User: How does a binder grip a mostly helical surface rich in alanine, whose small side chains offer little to hold and cannot form hydrogen bonds? The site is on a bacterial antibiotic biosynthesis monooxygenase, and the design is a 92-residue minibinder.

Target: MHTAFIRIKVRTDSAESVAAAMRALVAPTLAEQGCHVYSFYRDLDDPSLFLCFEQWASRADLDTHGSTAHVQAFLRAFGPVIERWESNHATTLTNEYDSCNEP

Starting binder: SGAESEAEREAVKVYRSEPVIEAIRAILELAKENFKGNPEILKLFEDAEKEFEEFVKELAEISEEDIEAAIEAVKEFEKKLDEATEKIRAAR

Co-folded model of the target and the binder:
């Protein structure tokens, strides 16, 4: 399981255009091999800041996602208005597994 | 009439914007190509593309002065897109 937290800041005058296009990316991304979670959020204080939470079966699946034609179409249209793109790759910190009681 | 939020009015402008229409059109068309080997998923994107093109035509035919009808058309399209997303989630 590979987890990514993404922060994307766009030009304020393009925020609604980007939101509409991001909405269109969700279904194609969910259909990709290895996609477990793909969720976009909008920051409550800055409407031009978008947050994405992603989980993929592997890092390779995440890398393939970046190369898909539908992601590349989005980047062609809106890459010029992206001011900042920050990615944090993570593994789960929570332990919901009680290994002391497992047979 | 006239009590619609600024965000709803802005969404109407966005969906009338040629760069946004072309971007969404490209995303849906390229998703269809990527999933042409999966008939169930391909059908869902074909339906989404049809819904988007009908929406673009509907929105273009609504007078710019009839902001309430335009807002309603946007809400209905976004609802259908959410429904298509849930069908994709269920089918994968």
């Amino acid at each position: 399981m590979h987890t990514a937290f993404i922060r994307i800041k766009v030009r304020t005058d393009s925020a609604e255009s980007v939101a509409a296009a991001m909405r269109a990316l969700v279904a194609p991304t969910l259909a990709e091999q290895g996609c477990h979670v793909y969720s976009f959020y909008r920051d409550l204080d800055d409407p031009s800041l978008f947050l994405c939470f992603e989980q993929w079966a592997s890092r390779a699946d995440l890398d393939t996602h970046g190369s898909t034609a539908h992601v590349q179409a989005f980047l062609r249209a809106f890459g010029p208005v992206i001011e900042r793109w920050e990615s944090n790759h993570a593994t789960t910190l929570t332990n919901e597994y009680d290994s002391c009681n497992e047979p | 009439s006239g009590a619609e939020s600024e965000a709803e009015r802005e969404a109407v402008k966005v969906y009338r914007s040629e760069p946004v229409i072309e971007a969404i059109r490209a995303i849906l068309e390229l998703a269809k190509e990527n999933f042409k080997g999966n008939p169930e998923i391909l059908k869902l994107f074909e339906d989404a593309e049809k819904e988007f093109e009908e929406f673009v035509k509907e929105l273009a035919e609504i007078s710019e002065e009839d902001i309430e009808a335009a807002i309603e058309a946007v809400k209905e399209f976004e609802k259908k897109l959410d429904e298509a997303t849930e069908k994709i989630r269920a089918a994968r």

Advisor: Such a surface poses a problem of matching shapes without stranding polar groups away from water. Each round compares a variant with the template, the best design so far. All structures and shifts in binding described here are computed from modelled interfaces, not measured.

User: What does V14->E do in the binder's first helix?

Advisor: Predicted affinity decreases sharply, so valine stays. Valine rests against target E16 and S17. Glutamate keeps both neighbors and adds a hydrogen bond to S17, but placing a negative charge beside E16 probably costs more than that bond returns.

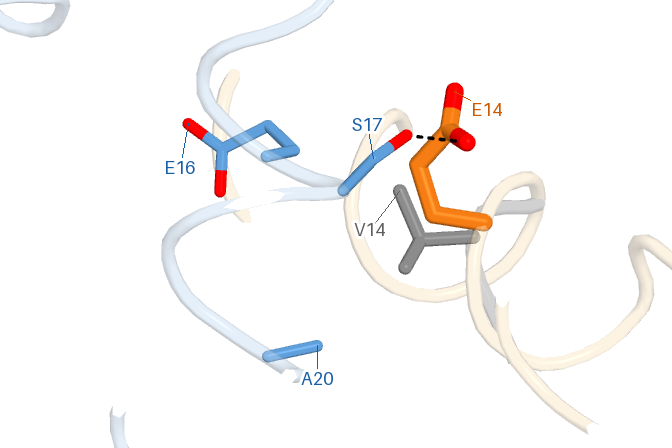
V14->E beside target E16, S17 and A20, with the old side chain gray, the new one orange and target residues blue. These views use one predicted model apiece and draw its polar contacts as dashes; the discussion ignores those that don't recur across predictions.

User: What about I27->L with A31->W, in helix 2?

Advisor: The pair is expected to hurt badly and is dropped. In the template, binder I27 lies against target A24, L25 and F74, while binder A31 meets target P28. The variant has no reliably predicted placement. Tryptophan may crowd the proline, though either swap could be responsible.

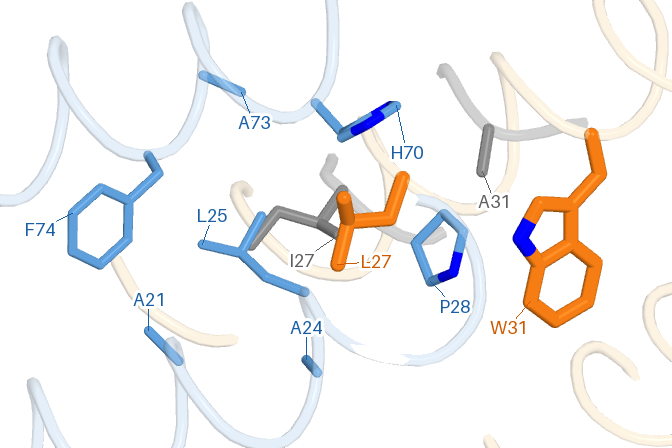
I27->L and A31->W with target A24, L25, P28 and F74.

User: And I27->W together with R92->M?

Advisor: These are predicted to diminish binding greatly, leaving the template unchanged. Again the model cannot settle on a bound arrangement. Tryptophan may be too large for the isoleucine's space, and methionine cannot reproduce binder R92's hydrogen bonds to the backbone of target L30, C35 and H36.

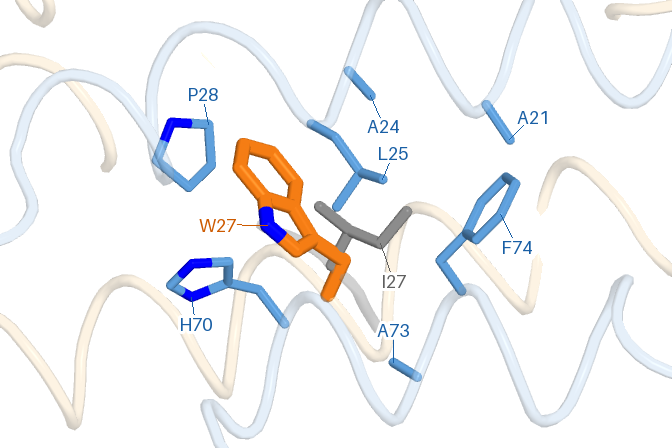
I27->W, laid onto the earlier design's pose, near target A24, L25 and F74.

User: How do F35->N and F45->Y fare together?

Advisor: Predicted affinity decreases steeply, and neither is adopted. Binder F35 in helix 2 touches target P28, A31 and E32, while F45 in helix 3 covers target A27 and P28. The variant's placement is too uncertain to show what replaces those contacts, and this round cannot separate the swaps.

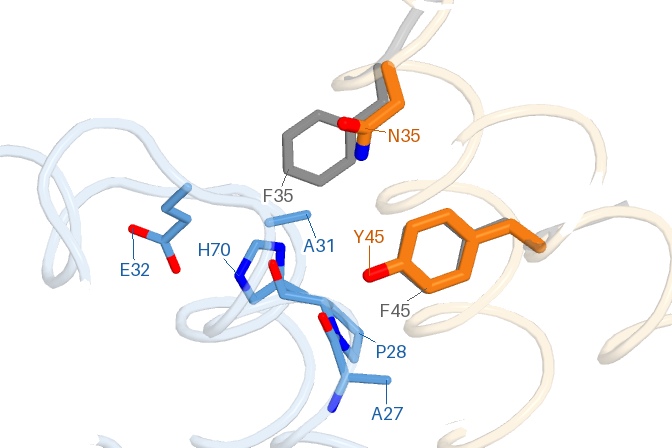
F35->N and F45->Y around target A27, P28, A31 and E32.

User: What happens with R92->N, at the binder's tail?

Advisor: Predicted affinity is about the same, and arginine stays. Asparagine still hydrogen-bonds to the backbone of target L30, but loses the packing there and the bonds to C35 and H36. Arginine's longer reach therefore seems dispensable.

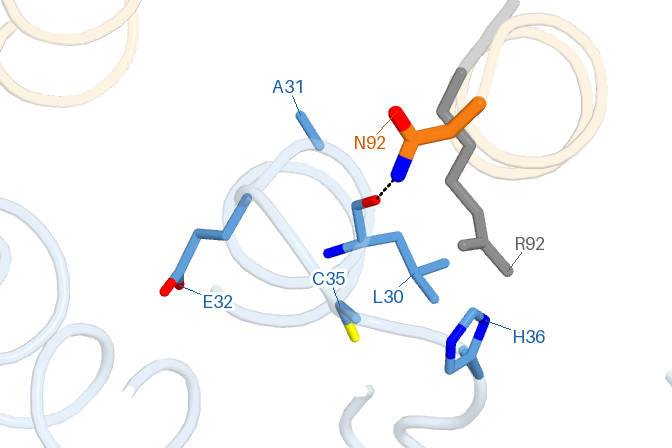
R92->N near target L30, C35 and H36.

User: What does F35->N do alone?

Advisor: It is predicted to boost binding and joins the template. Asparagine only grazes target A31, giving up the ring's contacts with P28 and E32. Elsewhere, binder L30 gains target H70 and binder R89 gains target L30, while binder I27 loses target F74. Removing the ring may let the helices settle differently. The result also implicates F45->Y in the earlier paired loss, at least in that combination.

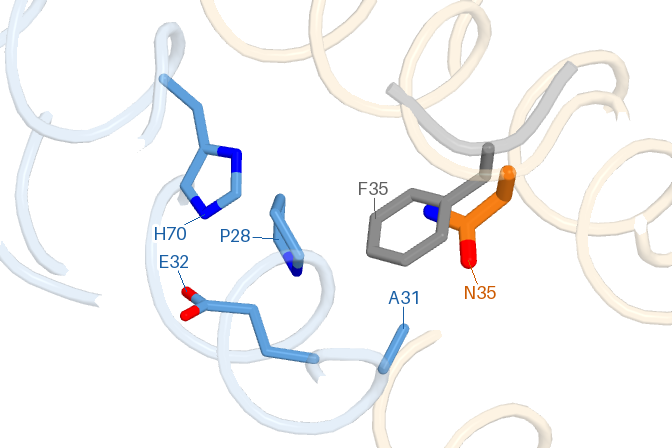
F35->N beside target P28, A31, E32 and H70.

User: How about V14->A?

Advisor: Predicted affinity increases, so alanine is carried forward alongside N35. It touches target E16 and S17 just as valine does, so the contacts alone do not explain the gain. Taken with the glutamate result, it suggests a close approach that suits a small, uncharged side chain.

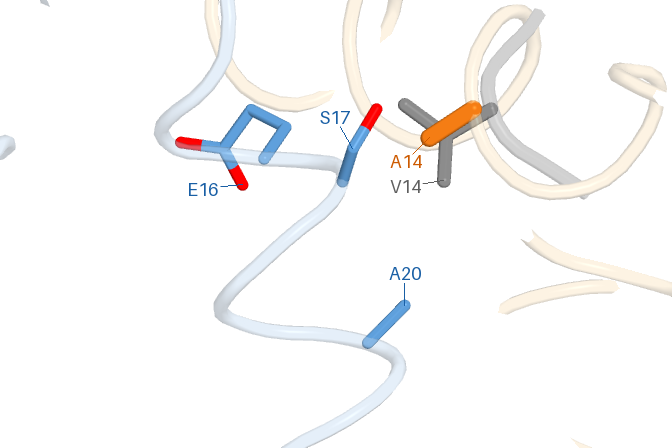
V14->A facing target E16, S17 and A20.

User: What comes of F45->V?

Advisor: It is expected to hurt severely, and phenylalanine remains. In this template the ring spans target A27, P28 and A31. Valine makes no lasting contact with the target, and binder I88 also loses target L30. The shorter side chain apparently cannot reach this nonpolar patch.

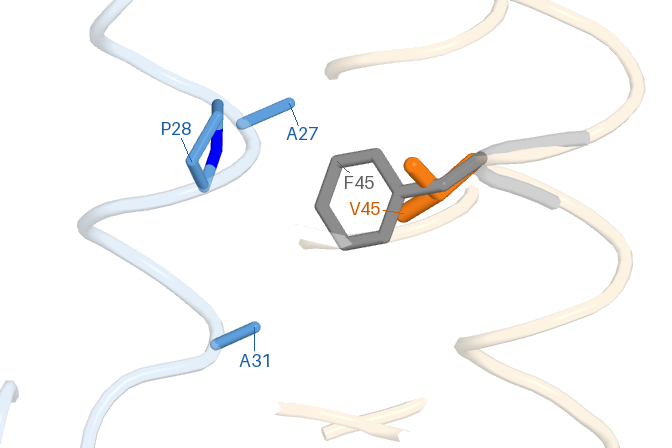
F45->V opposite target A27, P28 and A31.

User: And E10->M in helix 1?

Advisor: Predicted binding holds steady, and the template stays. Methionine lies against target E16 as glutamate does, while binder I88 loses target L30. Removing a negative charge near E16 brings no evident benefit from this position.

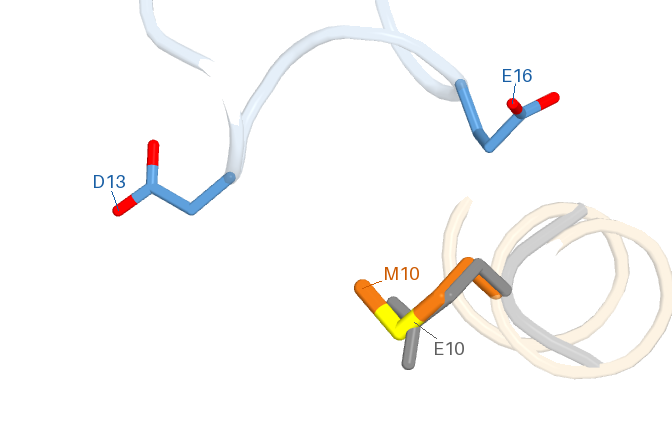
E10->M near target D13 and E16.

User: What does the charge reversal E72->K do?

Advisor: It leaves predicted affinity essentially unchanged and is not kept. Neither side chain at this helix 4 position steadily touches the target, which probably explains the indifference. Binder I88 again loses target L30, with little apparent consequence.

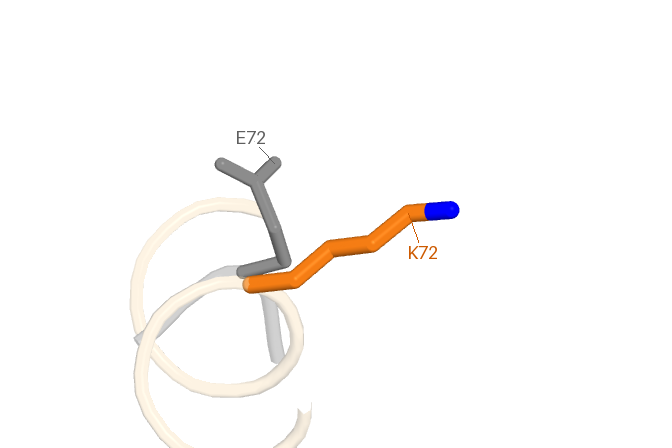
E72->K, with no target residue close enough to be drawn.

User: What about E78->L with R89->M, on the same helix?

Advisor: The pair is expected neither to help nor to hurt, so the template stands. Leucine still touches target R23 but cannot keep glutamate's salt bridge, and methionine takes over arginine's contact with target L30. Binder D82 also loses its bridge to R23, and binder T85 and I88 lose target A27 and L30, respectively. A new hydrogen bond from binder Y15 to R23 may partly compensate.

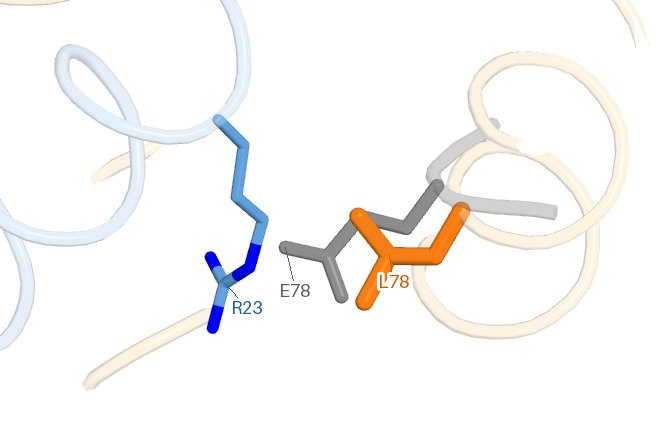
E78->L beside target R23.

User: And E78->Q by itself?

Advisor: Predicted affinity hardly moves, and glutamate is retained. Glutamine has a similar shape and stays against target R23, without the salt bridge. Both rounds at this position suggest that its charge is optional.

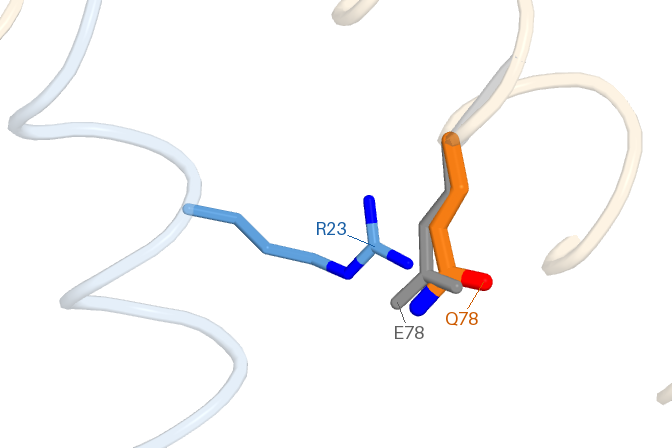
E78->Q next to target R23.

User: How does A26->W fare in helix 2?

Advisor: It is predicted to diminish binding and is set aside. Alanine only brushes target A73, whereas tryptophan presses against it. The added contact does not explain the loss, though the bulky ring may be awkward to accommodate.

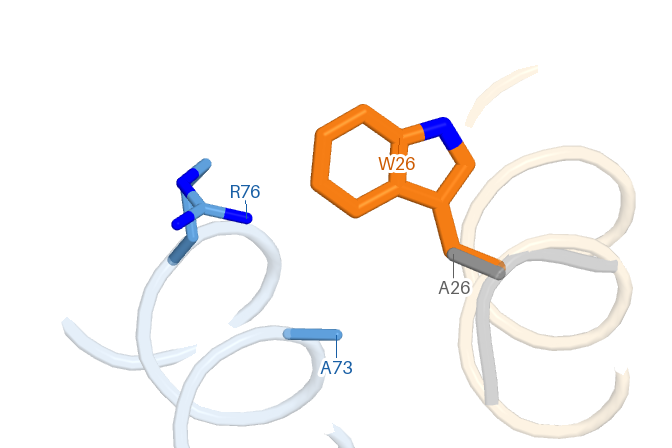
A26->W near target A73 and R76.

User: What happens with V20->E and N34->M?

Advisor: Predicted affinity decreases greatly, so both helix 2 swaps are dropped. Glutamate keeps valine's contact with target S17, hydrogen-bonds to it and reaches target F78. Methionine settles against target T68 and H70, which asparagine only skims. Meanwhile, binder A14 loses target E16, and binder I88 loses target L30 and A31. Burying a charge beside F78 is a plausible cause, but neither swap is tested alone.

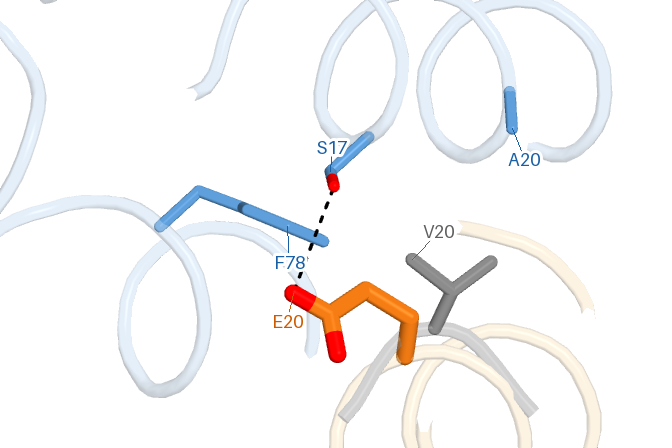
V20->E with target S17, A20 and F78.

User: What about A23->L with L30->I, also in helix 2?

Advisor: Together they are expected to help, and both enter the template. Alanine at 23 touches only target F78, while leucine extends across A73, F74, A77 and F78. Isoleucine at 30 keeps the contacts with target A69 and H70, and binder I88 loses target L30 and A31. Fuller coverage of the nonpolar patch may drive the gain, but the credit belongs to the pair.

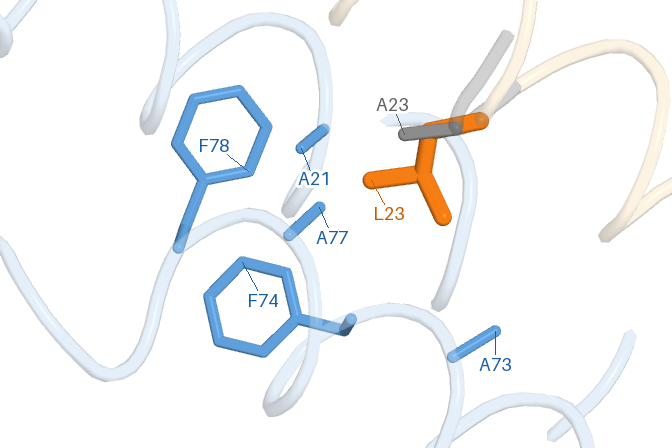
A23->L among target A73, F74, A77 and F78.

User: What does N38->R do in the binder's loop?

Advisor: Predicted binding stays level, so asparagine remains. It has no persistent target contact, whereas arginine hydrogen-bonds to the backbone of target A31. The cost of immobilizing a long, flexible side chain may cancel that bond's benefit.

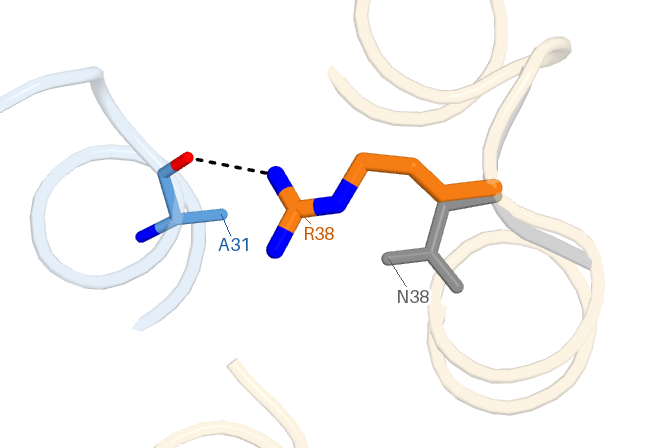
N38->R near target A31.

User: How do E10->Y and I30->L fare?

Advisor: The combination is predicted to diminish binding and is not adopted. Tyrosine still meets target E16, leucine still meets target A69 and H70, and binder I88 gains target A27, so the contacts offer no clear explanation. Since position 10 tolerates methionine, isoleucine's shape may matter at 30, although tyrosine could carry its own penalty.

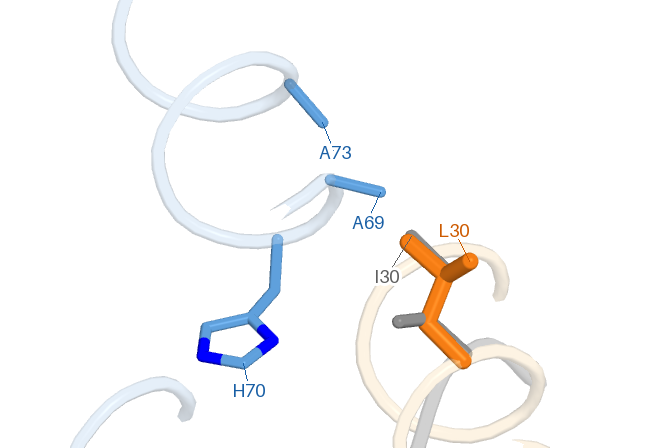
I30->L beside target A69, H70 and A73.

User: And L23->Y?

Advisor: Predicted affinity is roughly unchanged, and leucine stays. Tyrosine covers the same patch, also touching target A21 and hydrogen-bonding to its backbone. Binder V20 gains target F78, but binder I27 loses target A24 and L25. The larger ring seems to trade a neighbor's contacts for its own.

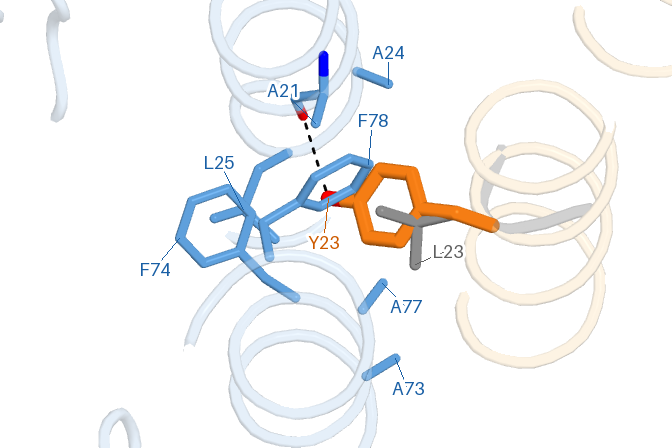
L23->Y among target A21, A73, F74, A77 and F78.

User: Which design comes out best overall?

Advisor: The one carrying V14->A, A23->L, L30->I and F35->N. Its predicted affinity increases greatly over the start, and its interface is modelled with confidence.

Final binder: SGAESEAEREAVKAYRSEPVIELIRAILEIAKENNKGNPEILKLFEDAEKEFEEFVKELAEISEEDIEAAIEAVKEFEKKLDEATEKIRAAR

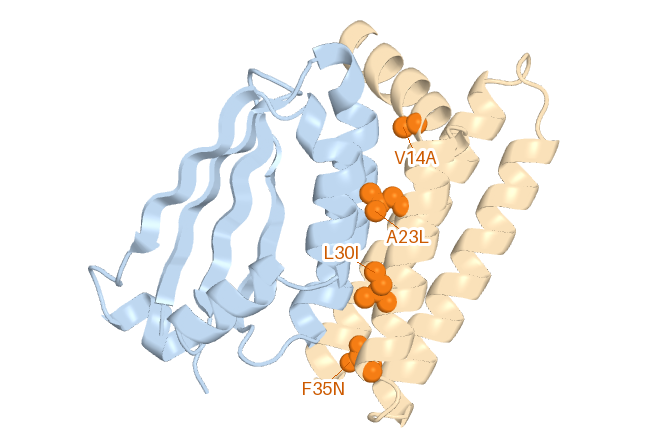
The whole final complex, with the target pale blue, the binder pale orange and side chains that differ from the start as orange spheres.

User: What does this target want from a binder?

Advisor: The predictions favor nonpolar side chains sized to each patch. Binder F45 covers target A27, P28 and A31, where valine falls short and tyrosine is suspect. Leucine or tyrosine at binder 23 spans target A73, F74, A77 and F78, accompanied by binder I30 against target A69 and H70. Binder V20, I27 and A31 also line the interface and seem worth keeping, though the evidence comes only from paired swaps.

Smaller residues are favored elsewhere on the binder: alanine at 14, alanine over tryptophan at 26, and asparagine over phenylalanine at 35. The salt bridge from binder 78 and the extra hydrogen bonds from arginine at 38 or 92 add little predicted affinity. The predictions argue against shrinking F45, against glutamate at binder 14 and possibly 20, and against a bulky ring at 26 and possibly 31.